Mutations in a minibinder against an archaeal TaqI-like C-terminal specificity domain-containing protein

Target sequence: MITKEQGKEEIKKLVETPAILMKKVCFTPTATILTNNDYVPVNTVYVIHSKKNVPLEYLLAILNSKLIGFYTRRKYGATAMRGGFIELRTFEIEKIPIKIDQKLLPQITKNSSHLLSLNKRLNEIKDKQTDEKARLEKEIQKTDDEIDQEVYKIYGITKEEQKIIEESLK

Starting minibinder (81 residues): QPDTYIVPLMVINLDDDDDDDESFDAILEENPELLDLLDFDWDDYLDADDDSPVGEVYRRIFRRFRRIMRRYRRALRRRRQ

Structure prediction before any mutation:
């Protein structure tokens, strides 16, 4: 869930769900799925749809991946704002080639849905230091890593390239 | 028979009350001659001095993405014929 900026009144519009919300300003592409109709700040997020009947969780997995993060950092990072953040424009996001791989689609969709559930649970626990929080963080990392491996496979990224991509994003 | 295909994204800017802005792909469908200009390797030129492994990997990924989008746009052009 995207949180509102504290202490600032924002113009909001109703967004019909399900929809992907993506931050306009980010370090790497940062998106989530809105599942219940809600008012969304117009100045901080884009709404993303696919023209095909593709699960939004699949799309989300690609958009949030390390591969797409690396690509966008390199392509747009030269004009980064203060603190290294970039501002993505609609046509820049539309240029991201979304490749559908029917063999991988079920597992990526399942892993993406699982990751959403884990992040929701982690957010509900807030800042308490518990054994559950530690277990959730480990499972989130594992699931996120699995998704990135699946995305690399979709786009034919070699192990050598994966290592370089991941080191660059540390 | 690979079960792979490309889908376009529709990105909506809620802060824009005028949604008549033409998408990049729509402009290309109406002006197919622009595909030749877009195939120019400006990104390779702009990043040519980065000999590091990071620069090389970026250029490989960029070329792969460009190849993917070229195939998608060619498929769109053929459907209009």
């Amino acid at each position: 869930m995207i949180t509102k900026e504290q202490g600032k009144e924002e113009i909001k519009k109703l967004v019909e769900t399900p929809a992907i919300l993506m931050k306009k300003v980010c370090f790497t592409p940062t998106a989530t799925i809105l599942t219940n109709n809600d008012y969304v700040p117009v100045n901080t997020v884009y709404v993303i749809h696919s023209k095909k009947n593709v699960p939004l969780e699949y799309l989300l997995a690609i958009l949030n991946s390390k591969l797409i993060g690396f690509y966008t950092r390199r392509k747009y990072g030269a004009t980064a704002m203060r603190g290294g953040f970039i501002e993505l424009r609609t046509f820049e996001i539309e240029k991201i080639p979304i490749k559908i791989d029917q063999k991988l689609l079920p597992q990526i969709t399942k892993n993406s849905s699982h990751l959403l559930s884990l992040n929701k649970r982690l957010n509900e626990i807030k800042d308490k230091q518990t054994d559950e929080k530690a277990r959730l963080e480990k499972e989130i990392q594992k699931t996120d890593d699995e998704i990135d491996q699946e995305v690399y496979k979709i786009y034919g990224i070699t192990k050598e390239e994966q290592k370089i991509i991941e080191e660059s994003l540390k | 028979q690979p079960d792979t295909y490309i889908v376009p994204l529709m990105v909506i800017n809620l802060d824009d009350d005028d949604d008549d802005d033409e998408s990049f792909d729509a402009i290309l469908e109406e002006n197919p001659e622009l595909l030749d200009l877009l195939d120019f390797d400006w990104d390779d030129y702009l990043d040519a001095d980065d000999d590091s492994p990071v620069g090389e990997v970026y250029r490989r990924i960029f070329r792969r993405f460009r190849r993917i989008m070229r195939r998608y746009r060619r498929a769109l052009r053929r459907r209009r014929q």

All structures and binding effects described here were computed from predicted complexes, and none was measured.

Step 1. The L9Y/I61W/F65Y variant's predicted grip on the target was far looser than that of the baseline, the best design so far (here, the starting sequence). In the baseline, binder Leu9 lay against target Ile48, Leu59 and Ile98. On the binder's third helix, Ile61 met target Leu67, Phe70 and Ile165, while Phe65 met Leu67, Ile68, Tyr71, Pro97 and Tyr155. The variant could not be placed reliably on the target. Each mutation added bulk and a polar group at a largely hydrophobic site, so any of them could have spoiled the fit. The baseline was retained.

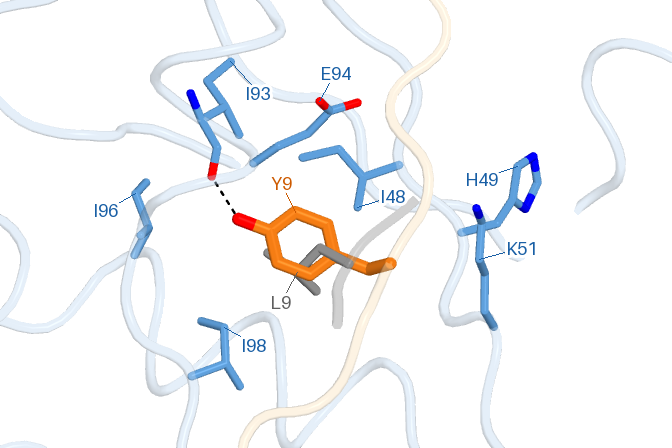
L9Y near target Ile48, Ile93 and Ile98, with the old side chain in gray, the new one in orange and target residues in blue. Here and below, any dashes link polar atoms that lie close in one sampled model; a bond that most other predictions lack is treated as absent in the text.

Step 2. Due to L9Y, D17S and Y58V, the predicted interaction was severely undermined, and the variant was discarded. Again, no dependable binding mode emerged. Binder Asp17 had only grazed target Lys13, but Tyr58 had rested against target Phe70, Tyr71, Arg74 and Lys75, a surface that valine is probably too small to cover. L9Y, shared with step 1, was also a suspect, although it was not tested alone.

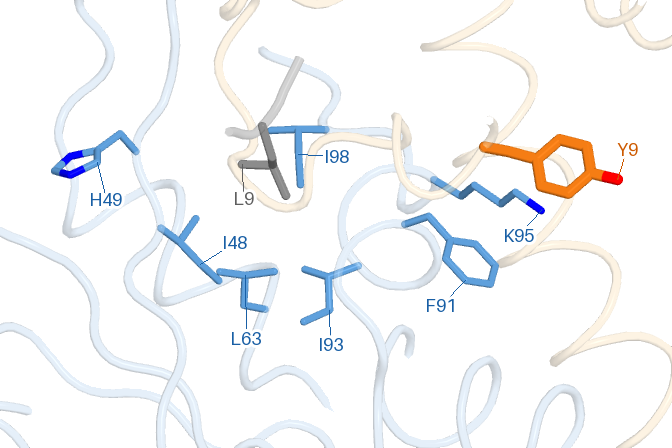
L9Y, with the variant superposed on the baseline pose, near target Ile48, Ile93 and Ile98.

Step 3. Once L14P was made, the binder was predicted to grip the target more tightly than the baseline did. In the loop after the binder's second strand, Pro14 kept leucine's backbone hydrogen bond to target Lys13 and its contacts with Val42 and Val47, but no longer reached Val40. Binder Leu9 traded target Ile48 for Ile93, and hydrogen bonds from binder Tyr5 to target Gln102 and from binder Met10 to target His49 disappeared. These contacts did not account for the gain; proline may instead have stiffened the loop in a suitable shape. This variant became the baseline.

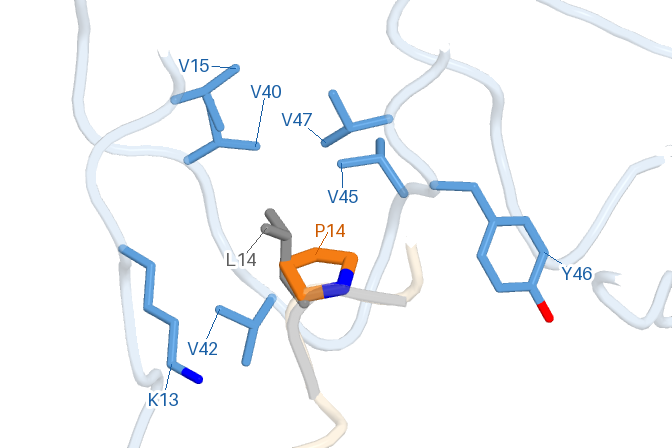
L14P beside target Lys13, Val40, Val42 and Val47.

Step 4. In comparison to the baseline, the binder carrying V7A, I12Y and D25N showed a gain in predicted affinity. Ala7 preserved the backbone hydrogen bond to target Ile98 and the packing with Ile98 and Ile100, giving up Lys52 and Val54. On the second strand, Tyr12 stayed paired with the backbone of target Val47, while its side chain lay against His49 instead of Val47. In the first helix, where Asp25 had made no lasting contact, Asn25 hydrogen-bonded to target Glu94, plausibly because a neutral amide can approach an acidic residue more easily. Binder Ser23 also bonded to Glu94, and the backbones of binder Pro8 and Met10 bonded to target Ser50 and His49, respectively. No single mutation could be credited, and all three were carried forward.

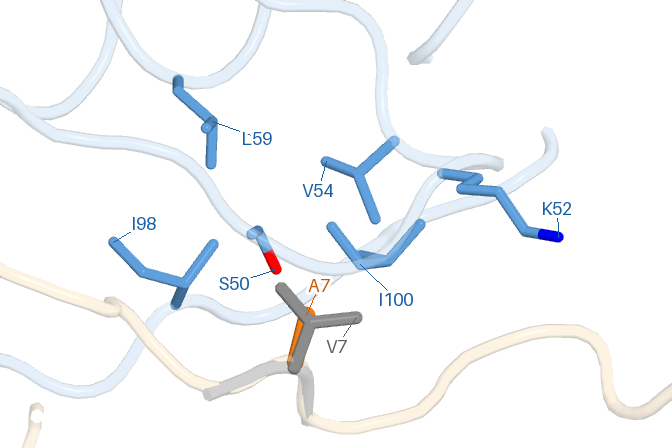
V7A among target Lys52, Val54, Ile98 and Ile100.

Step 5. The Y45E variant's modelled grip was no tighter or looser than before. Neither tyrosine nor glutamate at this binder loop position had a stable partner on the target, which probably explained why so different a side chain was tolerated. The mutation was not kept.

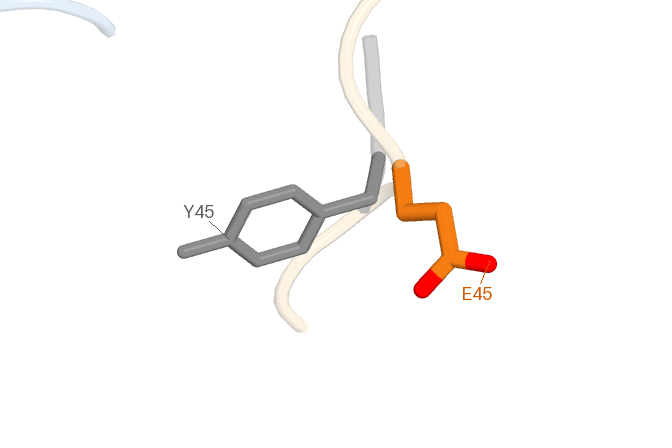
Y45E, with no target residue close enough to be drawn.

Step 6. With M10L, the computed interaction was essentially undisturbed. Like methionine, binder Leu10 paired its backbone with target His49 and leaned against that residue, and it also touched Ser50. Strand pairing uses main-chain atoms, so another hydrophobic side chain of similar size could apparently serve equally well. Met10 stayed in the baseline.

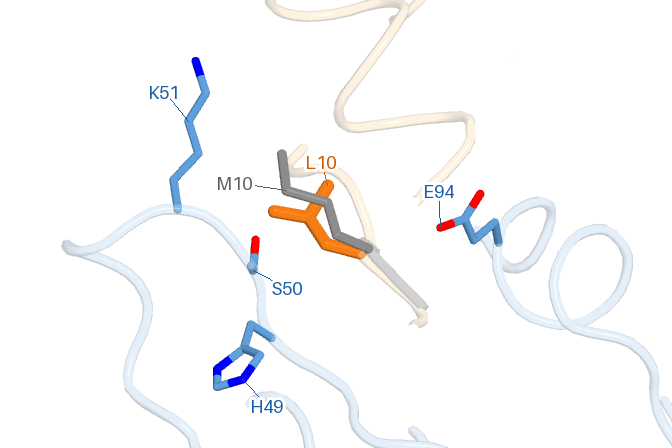
M10L beside target His49, Ser50 and Lys51.

Step 7. Once L38F was made, the binder was expected to grip the target about as tightly as the baseline did. This loop residue made no persistent target contact before or after, so the larger ring seemed to have nothing to engage. The baseline was unchanged.

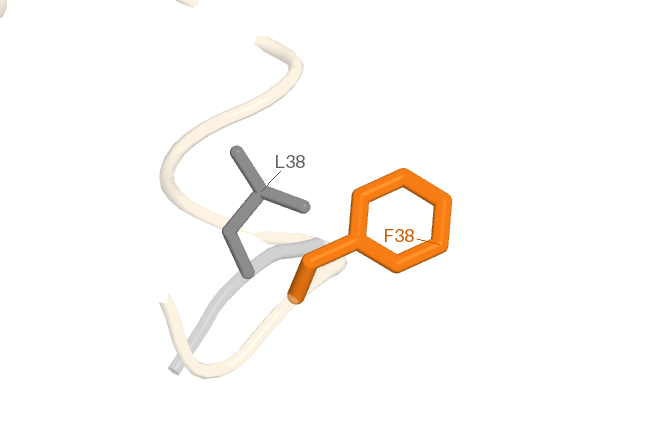
L38F, with no target residue near enough to appear.

Step 8. In comparison to the baseline, the binder carrying T4D, M10L and A26E showed a loss of predicted affinity and was set aside. On the first strand, Thr4 had rested against target Lys99 and Asp101. Asp4 lost this packing and took over the backbone bond to target Ile100 from binder Tyr5, while binder Asp3 lost its backbone bond to target Gln102, suggesting that the strand had slipped in register. Leu10 stayed paired with target His49, its side chain now on Lys51, and position 26 remained without a steady contact. Because M10L alone had been neutral, T4D was the likeliest cause, perhaps through repulsion from target Asp101.

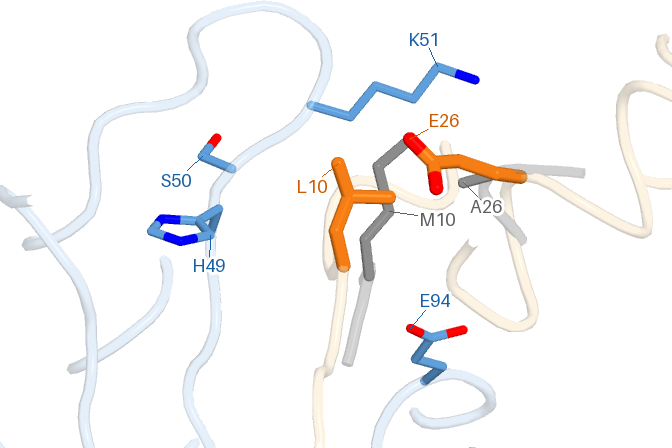
M10L and A26E, shown with target His49, Ser50, Lys51 and Glu94.

Step 9. The Y12A variant's predicted grip was far looser than before. Binder Ala12 retained neither the packing with target His49 nor the backbone bond to Val47. The backbone bonds from binder Pro8 to target Ser50 and from binder Met10 to target His49 also vanished, as did a salt bridge between binder Asp44 and target Lys75. Isoleucine and tyrosine had both supported pairing with Val47, so a substantial, strand-favoring side chain appeared to help hold this segment in place. Tyr12 was retained.

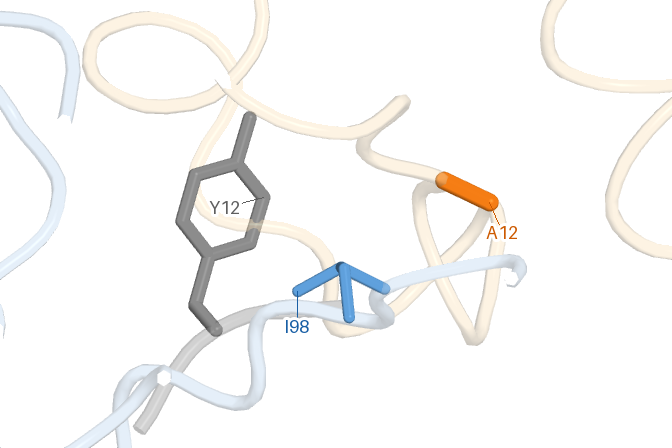
Y12A, with the baseline binder superposed on the variant's pose, shown with target Ile98.

Step 10. After A26E, L38F and V54E, the predicted interaction was largely undisturbed. Binder positions 26 and 38 still had no regular target partners. On the third helix, Glu54 kept valine's contacts with target Phe70 and Ile164 but lost that with Arg74, and formed no salt bridge in return. The nonpolar stem of glutamate may have stood in for valine. None of the mutations was adopted.

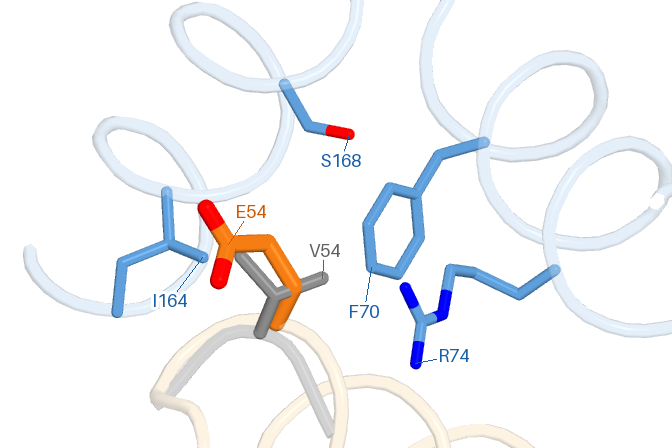
V54E near target Phe70, Arg74 and Ile164.

Step 11. Once A7L, L9H and F65Y were made, the binder was predicted to grip the target far more loosely than the baseline did. No trustworthy placement was obtained. Binder Ala7 had sat against target Ile98 and Ile100, where leucine may have been too large, although valine had fitted. His9 brought a polar ring to a site lined by target Ile93, Ile96 and Ile98, and Tyr65 added a hydroxyl where phenylalanine had met target Leu67, Ile68 and their neighbors. The effects could not be separated, and the variant was dropped.

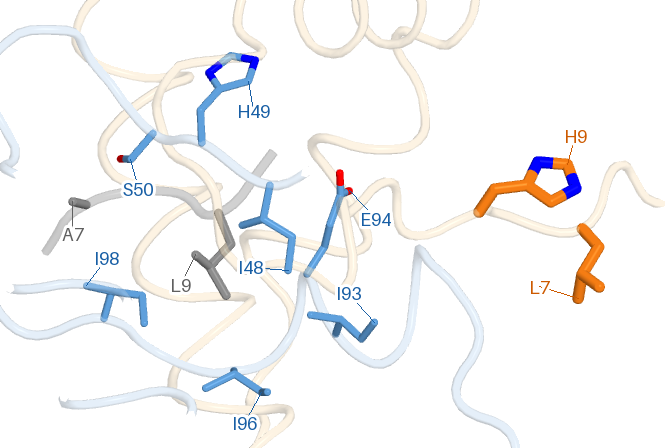
L9H and A7L, with the variant superposed on the baseline pose, near target Ile48, Ile93, Ile96 and Ile98.

Step 12. In comparison to the baseline, the binder carrying L9Q, F24H and R64H showed a large loss of predicted affinity. Gln9 only brushed target Glu94, Ile96 and Ile98, in place of leucine's hydrophobic packing. His24 touched target Glu94 without the backbone hydrogen bond that Phe24 had made. The shorter His64 lost arginine's hydrogen bonds to the backbone of target Tyr155 and Gly156. The binder shifted, and its Asp3 and Thr4 lost their contacts, which a new salt bridge from binder Asp47 to target Arg74 evidently did not offset. The result was consistent with a need for leucine's nonpolar side chain at position 9, without isolating it. The baseline stood.

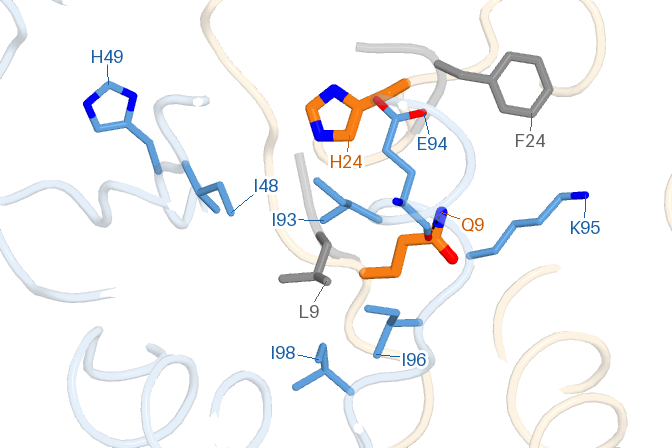
L9Q and F24H near target Ile93, Glu94, Ile96 and Ile98.

Step 13. The V54E variant's computed grip was about the same as before. As in step 10, binder Glu54 met target Phe70 and Ile164 but not Arg74. Binder Asp44 also lost its salt bridges to target Lys75 and Lys95, suggesting that these contributed little. Val54 was kept.

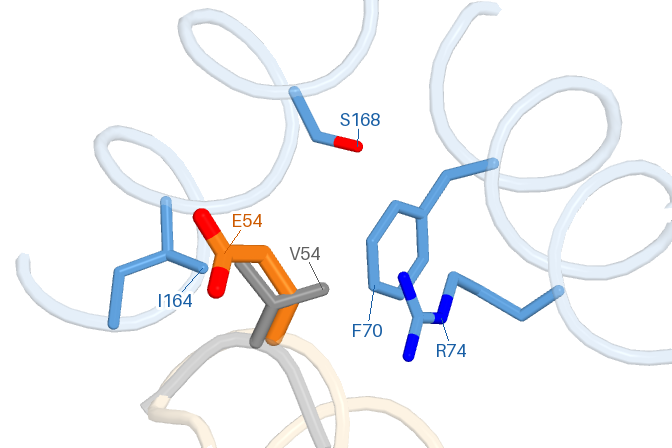
V54E with target Phe70, Arg74, Ile164 and Ser168.

Step 14. Due to I6A, M10L and Y12R, the predicted interaction was undermined, and the variant was not pursued. Ala6 gave up isoleucine's packing with target Lys99 and bonded to the backbone of Ile98, while the backbone bonds from binder Asp3 and Tyr5 to target Gln102 and Ile100 were lost. As in step 8, the first strand seemed to have slipped, and Leu10 rested on target Lys51. Arg12 remained paired with target Val47 but no longer lay against His49. Since M10L had been tolerated alone, I6A, Y12R or both probably caused the loss.

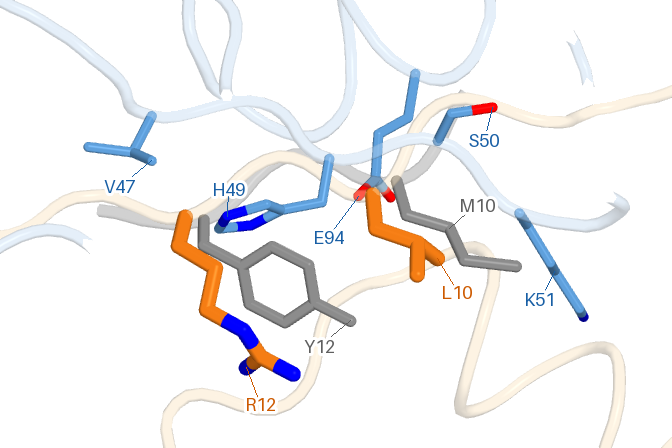
M10L and Y12R near target Val47, His49 and Lys51.

Step 15. Once M69D was made, the binder was expected to grip the target about as tightly as the baseline did. On the third helix, Asp69 lost methionine's contact with target Pro97, while a salt bridge appeared between binder Asp47 and target Arg74. Either the changes balanced or the methionine contact was minor, since binder Phe65 and Ile68 also covered Pro97. The mutation was not adopted.

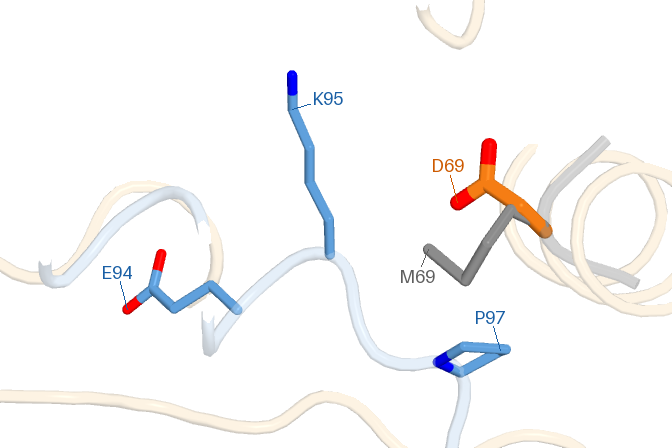
M69D near target Glu94, Lys95 and Pro97.

The best design overall was that of step 4, carrying V7A, I12Y, L14P and D25N. Its interface was modelled with confidence, and it was predicted to bind far better than the starting design.

Final sequence: QPDTYIAPLMVYNPDDDDDDDESFNAILEENPELLDLLDFDWDDYLDADDDSPVGEVYRRIFRRFRRIMRRYRRALRRRRQ

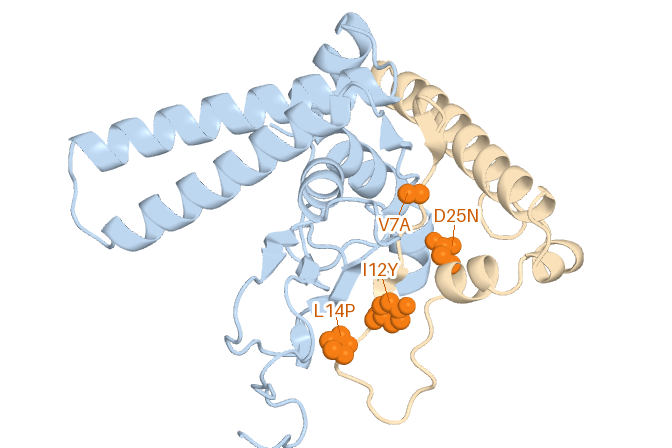
The final complex, with the target in pale blue, the binder in pale orange and side chains that differ from the start as orange spheres.

The predictions favored a binder that paired its backbone with target Ile98 to Gln102 and Val47 to His49. Thr4 and Ile6 appeared to keep the first pairing in register. The second was best served by a large residue at binder position 12, with tyrosine against target His49, followed by proline at 14. Small Ala7 and neutral Asn25, the latter bonded to target Glu94, accompanied a gain but were not isolated. Hydrophobic contacts came from binder Leu9 and Val11 around target Ile93, and from Tyr58, Ile61 and Phe65 along target Leu67 to Lys75, with Arg64 bonding to the backbone of target Tyr155 and Gly156.

The predictions argued most directly against alanine at binder position 12. On evidence from combined mutations only, they also disfavored polar or aromatic replacements for Leu9, an acid at 4, and changes to Ile6, Tyr58, Ile61, Arg64 or Phe65. The substitutions tried at binder positions 10, 26, 38, 45, 54 and 69 appeared tolerable but offered no predicted gain.